A glutamate in one of the target's loops stands out at this site: the starting nanobody hydrogen-bonds to it and gathers much of its CDR3, the third binding loop, around it. The target is a cupin domain-containing protein from Actinomycetes, and the sequence shown may be a single domain of it.

Target sequence: MTSGSWPKRRSPPSQWPPRRRRRSVTIAKSQEGEGAVSGKSAVVVPAAEGKVEVQPWGKLVWFVSGPQESSETMTVGRCYISPNQQNGRHYHPNCDEVLHVLQGEIEHSAGDERVIMRAGDTISIPAKVIHNARNLGAEEAVMVISFSSPYREAIGE

Starting nanobody (VHH): EVQLVESGGGVVQPGGSLRLSCAASGSTISNSVMAWYRQAPGKQRELVALITARGKIISADSVKGRFTISRVNAKDTVYLQMNSLRPEDTALYYCYMLEPAGPYYLAYWGQGTLVTVSS

Modelled complex:
């Protein structure tokens, strides 16, 4: 029996929050010495406008990525894990991951190693290392997750 | 099973043109990032051009102005128009697809189509 006792189902595409007016910030280009760089500007992604991907164990919320057309170099989101739940073991063939705990206590696996992480702790996970996080606490665990590719690949064990 | 099948490679003179095609089966491409990569002998595989599901294009500096990626979602097909070909464009060209799949993002690669530019 798989670890998920619920029927398998795909996250529906319509779970994105309703489209909202983005707030934009134009940053002065004082740091560009050469002048040939085309019109990229900083963009604020409000917390409520992240792309939500609901899972049986919690959710992922994406703020910045290549598919969202907001970065050419990285992916950034949040991972929420419900009490006593864990995400599936997986790996990223094409990018490193940095995970920083904002709230809660997790047991993080990486390869054959397991480590307890609490709010304020950070782990760096090289590409191709199988990993996951299990929420040890009674409250929702919240992590910032970032990746060294705008087109993050993610493959289950 | 998702498969990507490239076609359109061949031998061409410098300055010539080729159009590569990549037909996807087993899934639609409408929600996926699509790209062309190439690998010359003795070199690492490199991105040539990429197109997002919403149509944003990113191209390697070495091919800007000469190569154009496009997609036709209704045919589940991606194209690479290659103009003004140079000997250094000689490589095996691979189609790439990044498909969202629940909590995962699955990469698929074609087997490649050979482009040879020689005088």
């Amino acid at each position: 029996m798989t670890s998920g006792s619920w029927p398998k189902r795909r996250s529906p595409p319509s779970q994105w929050p309703p489209r909202r007016r983005r707030r934009s910030v134009t940053i002065a280009k004082s740091q560009e010495g050469e002048g040939a760089v085309s019109g990229k500007s900083a963009v604020v992604v409000p917390a409520a406008e992240g792309k939500v991907e609901v899972q049986p164990w919690g959710k992922l919320v994406w703020f910045v990525s290549g598919p969202q057309e907001s970065s050419e170099t990285m992916t950034v989101g949040r991972c929420y894990i419900s009490p006593n739940q864990q995400n599936g073991r997986h790996y990223h063939p094409n990018c490193d991951e940095v995970l920083h705990v904002l709230q809660g206590e997790i047991e993080h696996s990486a390869g054959d190693e397991r480590v307890i992480m609490r709010a304020g702790d950070t782990i760096s996970i090289p590409a191709k290392v199988i990993h996951n996080a299990r929420n040890l606490g009674a409250e929702e665990a919240v992590m910032v997750i970032s990746f060294s590719s705008p087109y993050r690949e993610a493959i289950g064990e | 099973e998702v498969q990507l099948v490239e076609s359109g490679g061949g031998v061409v003179q410098p300055g010539g043109s080729l159009r590569l095609s990549c037909a996807a089966s087993g899934s639609t491409i409408s929600n996926s990032v699509m790209a062309w990569y190439r690998q010359a002998p003795g070199k690492q595989r490199e991105l040539v051009a990429l197109i997002t599901a919403r149509g944003k294009i990113i191209s390697a500096d070495s091919v800007k102005g000469r190569f154009t990626i496009s997609r036709v979602n209704a045919k589940d097909t991606v194209y690479l128009q290659m103009n003004s070909l140079r000997p250094e464009d000689t490589a095996l060209y691979y189609c790439y697809m990044l498909e969202p799949a629940g909590p995962y993002y699955l990469a698929y690669w074609g087997q490649g189509t050979l482009v040879t530019v020689s005088s």

None of these binders was made or assayed, so every structure and outcome is computed. Residues are numbered sequentially along each chain, not by an antibody scheme. All mutations are in the binder, and each step is built on, and compared with, the best design so far.

## Step 1: Positions 58 and 106

Binder Ile58 in CDR2 rests against target Glu72, and binder Leu106 in CDR3 against target Ile155. Do p.Ile58Lys and p.Leu106Ile make a better or a worse binder?

Result: A worse binder, by prediction, and neither mutation is kept. The variant has no reliably modelled position on the target, so its contacts cannot show which change is responsible.

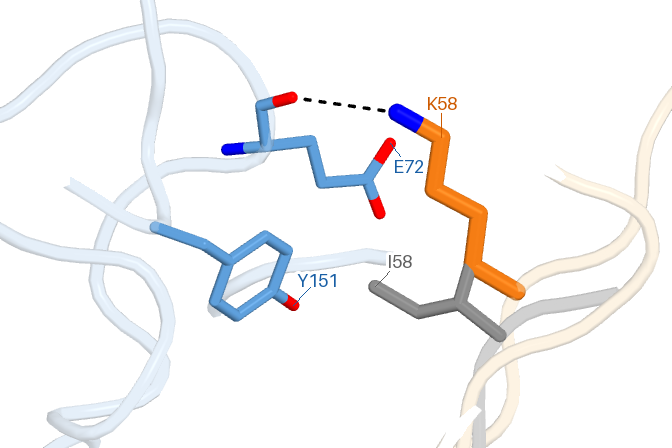
The p.Ile58Lys site with target Glu72 and Tyr151, showing the old side chain in gray, the new one in orange and target residues in blue. In every panel, a dashed line is a polar contact in that particular model; the description keeps to bonds found in a majority of the models.

## Step 2: Positions 102 and 107

In CDR3, Gly102 grazes target Glu53 and Gln55, while Ala107 lies against target Glu153. Do p.Gly102Asp and p.Ala107Ser reduce predicted affinity?

Result: Yes, greatly, and both are dropped. No dependable complex emerges. Aspartate may be repelled by target Glu53, or polar serine may pack less well than alanine, but the two effects are not separated.

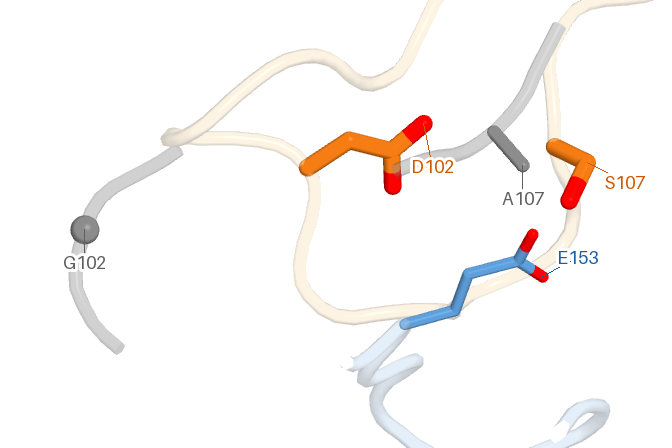
Mutations p.Ala107Ser and p.Gly102Asp, overlaid on the earlier pose, with target Glu153.

## Step 3: Positions 58 and 105

Binder Ile58 touches target Glu72. Tyr105 in CDR3 hydrogen-bonds to target Glu53, leans on target Arg152 and Glu153, and shares a backbone-to-backbone hydrogen bond with target Ala154. Do p.Ile58Thr and p.Tyr105Arg cost us anything in binding?

Result: No, the design gains predicted binding, and both mutations carry forward. The binder shifts on the target, and Thr58 makes no lasting contact. Arg105 forms a salt bridge with target Glu53 while keeping the Glu153 packing and the Ala154 backbone bond. That charge pairing plausibly outweighs repulsion from nearby target Arg152, although either mutation could contribute to the gain.

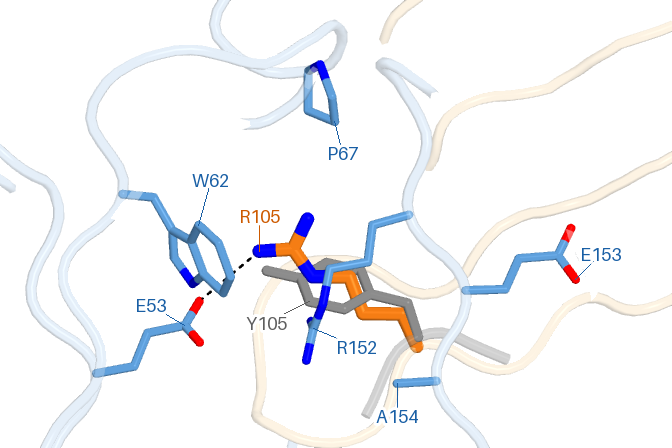
The p.Tyr105Arg site with target Glu53, Arg152, Glu153 and Ala154.

## Step 4: Position 96

Tyr96, at the base of CDR3, both hydrogen-bonds to target Glu153 and presses against it. Does p.Tyr96Leu give a better or a worse binder?

Result: A far worse binder is predicted, so tyrosine stays. The variant cannot be placed with confidence. Leucine has neither the hydroxyl nor the flat ring, so it probably cannot engage the glutamate as tyrosine does.

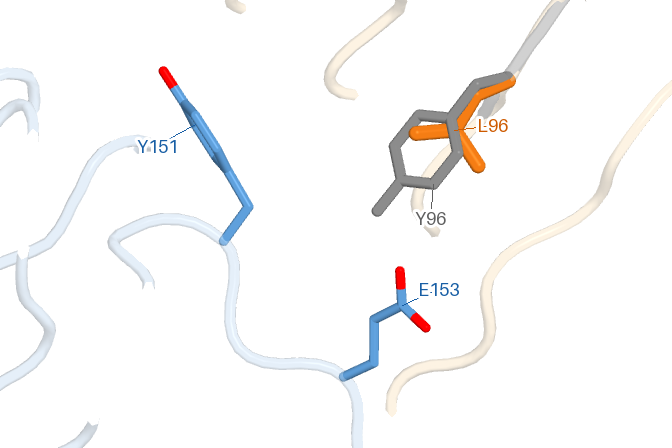
Mutation p.Tyr96Leu, superimposed on the earlier pose, with target Tyr151 and Glu153.

## Step 5: Positions 96 and 104

Binder Tyr96 holds target Glu153, and Tyr104 in CDR3 now lies along target Ile155 and Gly156. Do p.Tyr96Arg and p.Tyr104Phe reduce the expected affinity?

Result: Yes, sharply, and the pair is discarded. No clear binding arrangement is found. Arginine looks like a natural partner for glutamate, but its flexible chain may be a poor substitute for a ring. The hydroxyl lost at binder position 104 could also matter.

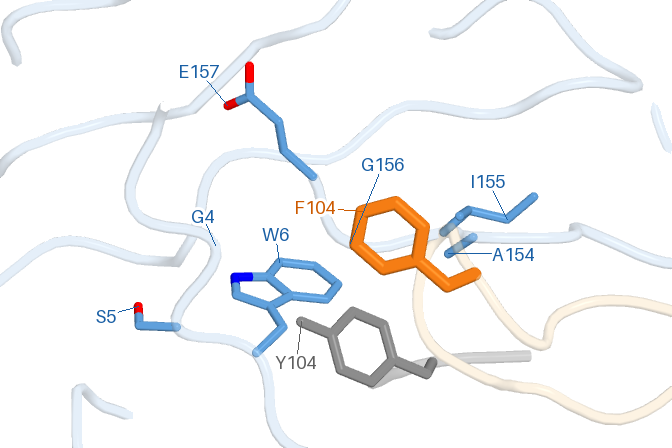
Mutation p.Tyr104Phe, overlaid on the earlier pose, with target Trp6, Ala154, Ile155 and Gly156.

## Step 6: Position 52

Thr52 in CDR2 hydrogen-bonds to target Glu69. Does p.Thr52Leu cost any binding?

Result: Yes, predicted binding falls, and threonine is retained. Leucine packs against target Pro67, Glu69 and Tyr151, but the hydrogen bond is gone. Elsewhere, binder Val33 leaves target Pro67, binder Arg54 leaves target Glu69, and binder Lys56 loses its salt bridge to target Glu72. The bulkier side chain seems to win its own contacts at its neighbors' expense.

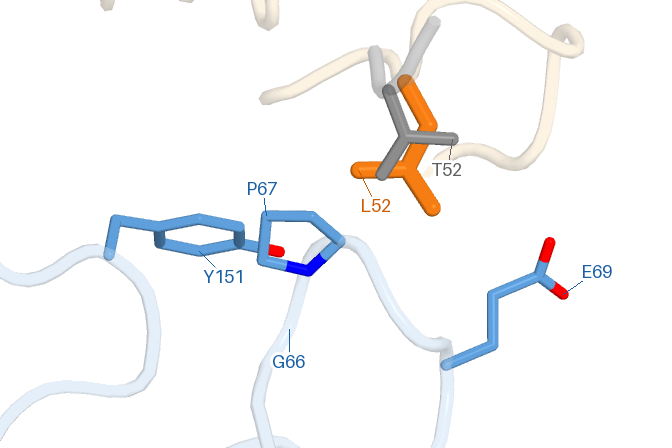
The p.Thr52Leu site with target Gly66, Pro67, Glu69 and Tyr151.

## Step 7: Positions 50 and 108

Leu50 in CDR2 sits against target Tyr151, whereas Tyr108 in CDR3 has no consistent target contact. Is the binder better or worse with p.Leu50Phe and p.Tyr108Phe?

Result: Much worse, as computed, and both are set aside. The binding geometry becomes uncertain. A rigid ring at binder position 50 may crowd target Tyr151, though an indirect effect of the other mutation cannot be excluded.

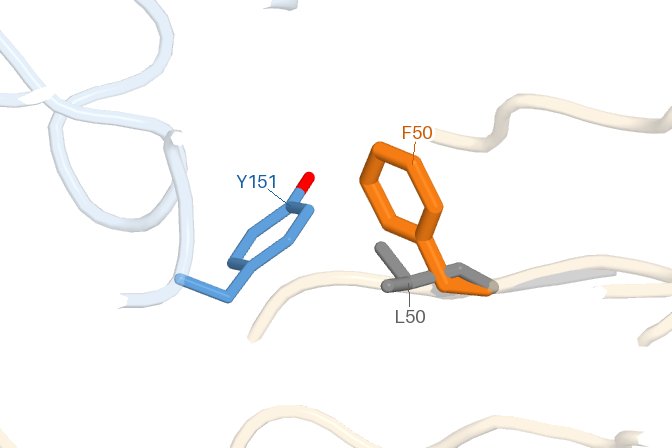
Mutation p.Leu50Phe, placed on the earlier pose, with target Tyr151.

## Step 8: Positions 102 and 104

The backbone of binder Gly102 now hydrogen-bonds to target Glu53, and binder Tyr104 covers target Ile155 and Gly156. Do p.Gly102Ile and p.Tyr104Arg lower predicted affinity?

Result: Yes, by a wide margin, so neither is adopted. There is no trustworthy pose to inspect. Branched isoleucine may restrict a loop shape that glycine allows, and charged arginine may suit this largely nonpolar patch less well than a ring.

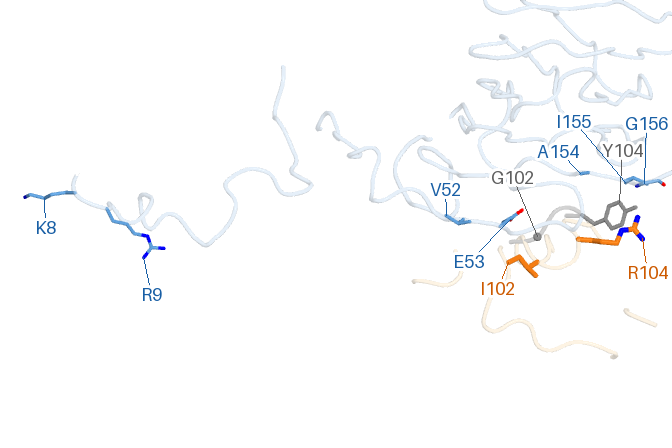
Mutations p.Tyr104Arg and p.Gly102Ile with target Lys8, Arg9, Glu53, Ile155 and Gly156.

## Step 9: Positions 99 and 107

In CDR3, Glu99 makes no persistent contact with the target, and Ala107 touches target Glu153. Do p.Glu99Gln and p.Ala107Pro cost us anything in binding?

Result: No, modelled binding improves, and both join the best design so far. Pro107 keeps the contact with target Glu153 and also reaches Ile155, while binder Gln99 still has no regular partner. Proline may add nonpolar packing and stiffen the loop, and removing a negative charge may help near the target's glutamates. Neither mutation can be credited alone.

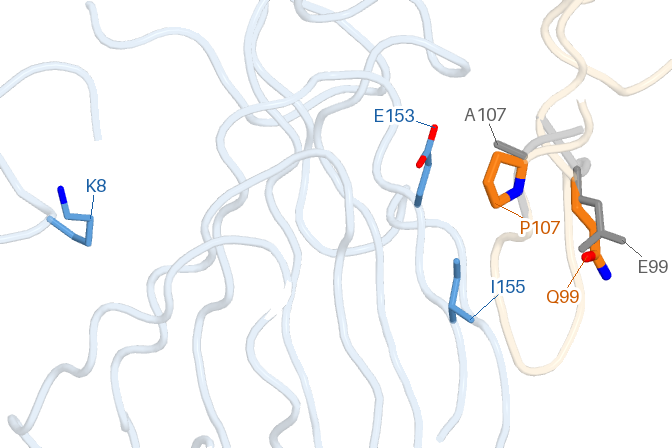
Mutations p.Ala107Pro and p.Glu99Gln with target Lys8, Glu153 and Ile155.

## Step 10: Positions 105 and 107

Binder Arg105 pairs with target Glu53, sits near Arg152, touches Glu153 and bonds to the Ala154 backbone. Binder Pro107 spans target Glu153 and Ile155. Would you expect a better or a worse binder from p.Arg105Phe and p.Pro107Ser?

Result: A much worse one is predicted, so arginine and proline remain. The modelled complex is unreliable. Phenylalanine cannot form the salt bridge, and serine lacks proline's rigid, nonpolar ring, so either could explain the drop.

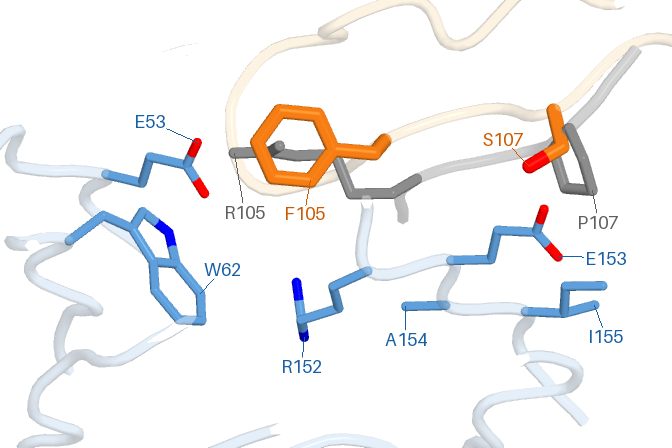
Mutations p.Arg105Phe and p.Pro107Ser, overlaid on the earlier pose, with target Glu53, Arg152, Glu153 and Ile155.

## Step 11: Positions 96 and 103

Binder Tyr96 hydrogen-bonds to target Glu153, while Pro103 in CDR3 only brushes target Gln55. Do p.Tyr96Glu and p.Pro103Gly reduce computed affinity?

Result: Yes, severely, and neither is kept. The binder finds no convincing placement. The new glutamate would probably face the like charge of target Glu153, and glycine may also loosen the loop.

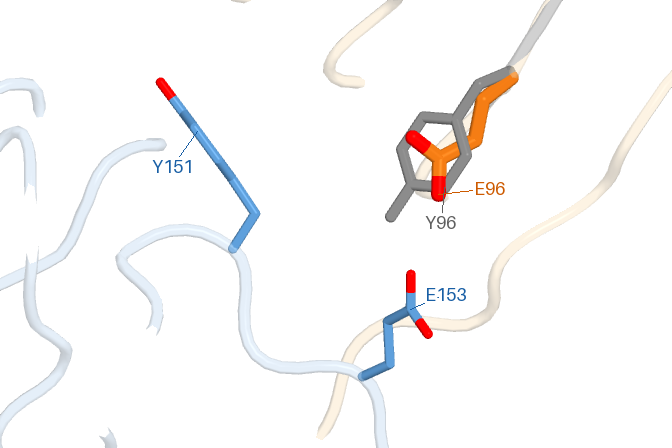
Mutation p.Tyr96Glu, superimposed on the earlier pose, with target Tyr151 and Glu153.

## Step 12: Position 33

Val33 in CDR1 nestles against target Pro67 and Tyr151. Does p.Val33Gln come at a cost in binding?

Result: Yes, the predicted loss is large, and valine stays. With the pose uncertain, the new contacts are unknown. The two target rings offer a mostly nonpolar surface, which likely suits compact valine better than a longer, polar amide.

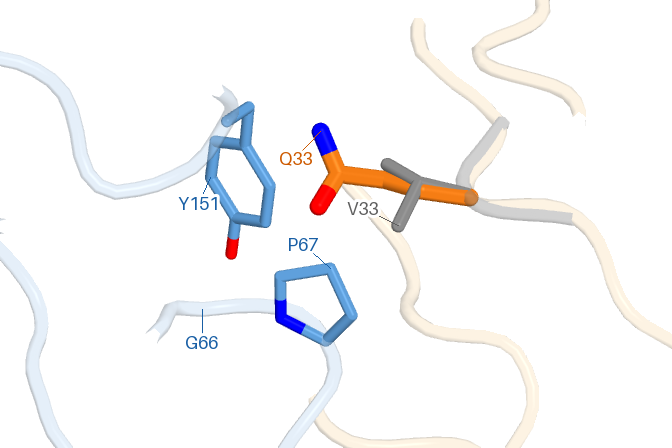
Mutation p.Val33Gln, placed on the earlier pose, with target Gly66, Pro67 and Tyr151.

## Step 13: Positions 96 and 98

Binder Tyr96 engages target Glu153, and Leu98 in CDR3 contacts both target Tyr151 and Glu153. Do p.Tyr96Gly and p.Leu98Pro turn this into a better or a worse binder?

Result: A far worse binder in the prediction, and both are rejected. No well-defined complex results. Glycine removes the side chain altogether, while proline shortens the reach and may distort the backbone. Their separate shares are unknown.

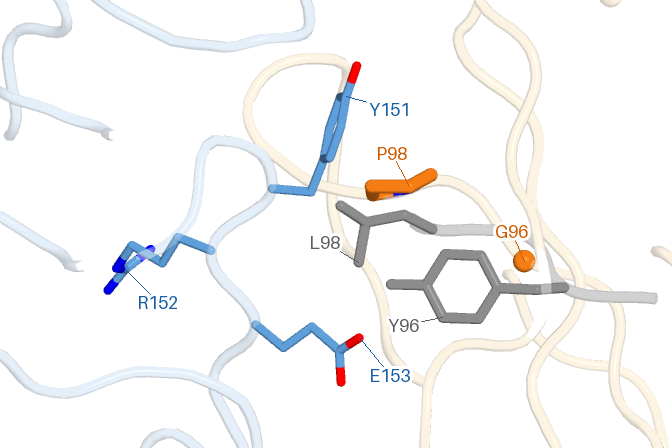
Mutations p.Leu98Pro and p.Tyr96Gly with target Tyr151, Arg152 and Glu153.

## Step 14: Position 96

Binder Tyr96 supplies both packing and a hydrogen bond to target Glu153. Does p.Tyr96Phe reduce predicted affinity?

Result: Yes, it does, and tyrosine is retained. Phe96 still lies against target Glu153, but without the hydrogen bond, which suggests that the hydroxyl matters. The setback is milder than leucine's in step 4, so the ring probably contributes too, although those two variants come from different parent designs.

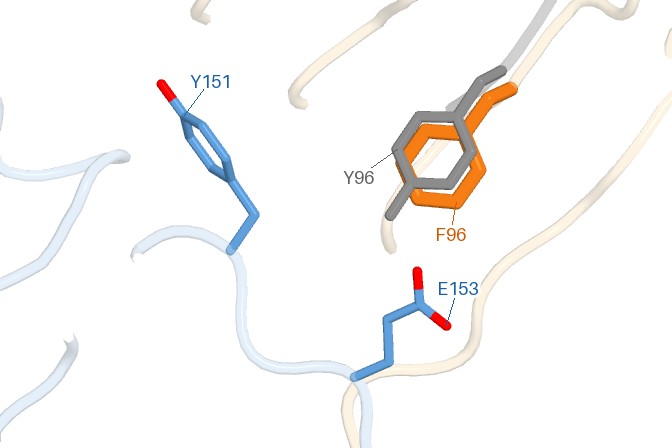
The p.Tyr96Phe site with target Tyr151 and Glu153.

## Step 15: Position 98

Binder Leu98 lies across target Tyr151 and Glu153. Does p.Leu98Ser cost us any binding?

Result: Yes, computed binding falls steeply, so leucine remains. The variant's position on the target is unresolved. Serine is probably too small and polar to cover the tyrosine ring and the glutamate's carbon chain.

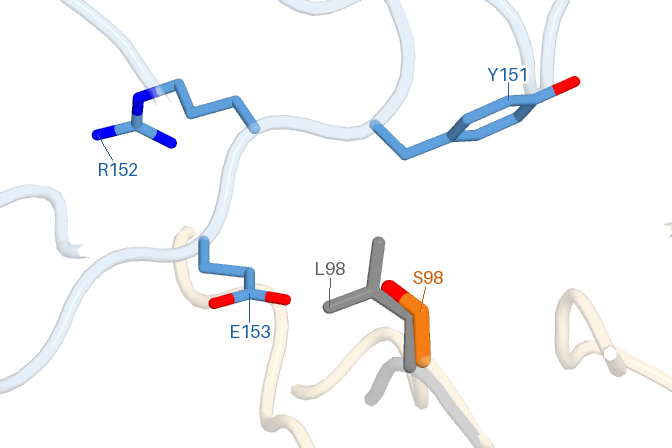
Mutation p.Leu98Ser, overlaid on the earlier pose, with target Tyr151, Arg152 and Glu153.

## Step 16: Position 106

Leu106 in CDR3 rests on target Ile155. Does p.Leu106Ile alone make a better or a worse binder?

Result: A better binder is predicted, and the mutation is kept. Ile106 only skims target Ala154, while binder Pro103 settles against target Gln55. Binder Val33 loses target Pro67, and binder Thr52 and Arg54 lose their contacts with target Glu69. These contacts do not readily explain the gain, though branching closer to the backbone may favor a useful loop shape. The same mutation appears in step 1, so the loss there may reflect binder Lys58 or the different parent design.

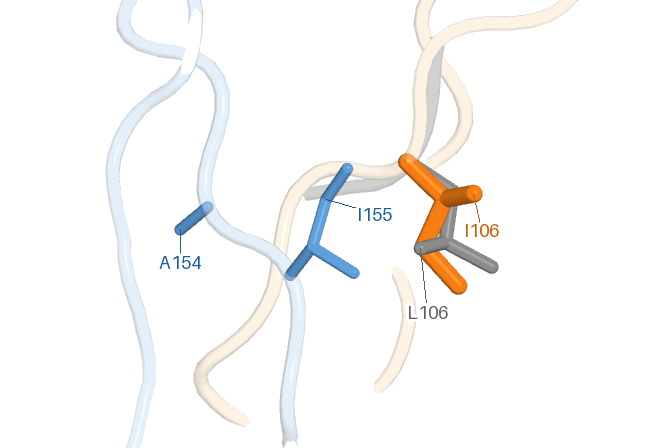
The p.Leu106Ile site with target Ala154 and Ile155.

## The resulting design

The best design overall carries p.Ile58Thr, p.Glu99Gln, p.Tyr105Arg, p.Leu106Ile and p.Ala107Pro. It is predicted to be a far better binder than the starting nanobody, and its interface is modelled with confidence.

Final sequence: EVQLVESGGGVVQPGGSLRLSCAASGSTISNSVMAWYRQAPGKQRELVALITARGKITSADSVKGRFTISRVNAKDTVYLQMNSLRPEDTALYYCYMLQPAGPYRIPYWGQGTLVTVSS

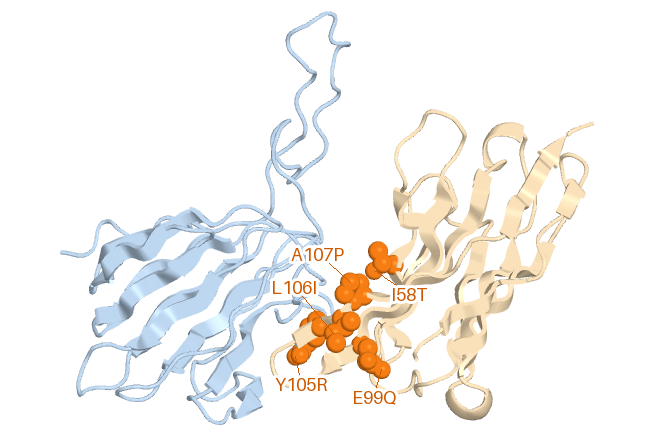
The whole final complex, with the target in pale blue, the binder in pale orange and side chains that differ from the start as orange spheres.

## What this target wants

The predictions favor a CDR3 that follows the target's loop from Tyr151 to Gly156. The clearest preferences come from single mutations. Binder position 96 favors tyrosine, offering both a ring and a hydroxyl to target Glu153. Positions 33 and 98 favor nonpolar valine and leucine against target Tyr151. Position 106 favors isoleucine over leucine in the final setting, for reasons that remain unclear.

Paired mutations give more tentative support to arginine at binder position 105, which forms a salt bridge with target Glu53 and a backbone bond with Ala154, and to proline at 107 against target Glu153 and Ile155. They also support keeping binder Leu50 on target Tyr151, glycine at 102, and binder Tyr104, which finishes against target His90 and Ala154 through Gly156.

The predictions argue against replacing binder Tyr96, putting polar side chains at 33 or 98, or adding bulk at 52. Less certainly, they also disfavor a ring at binder position 50, serine at 107, and new acidic side chains facing target Glu53 or Glu153.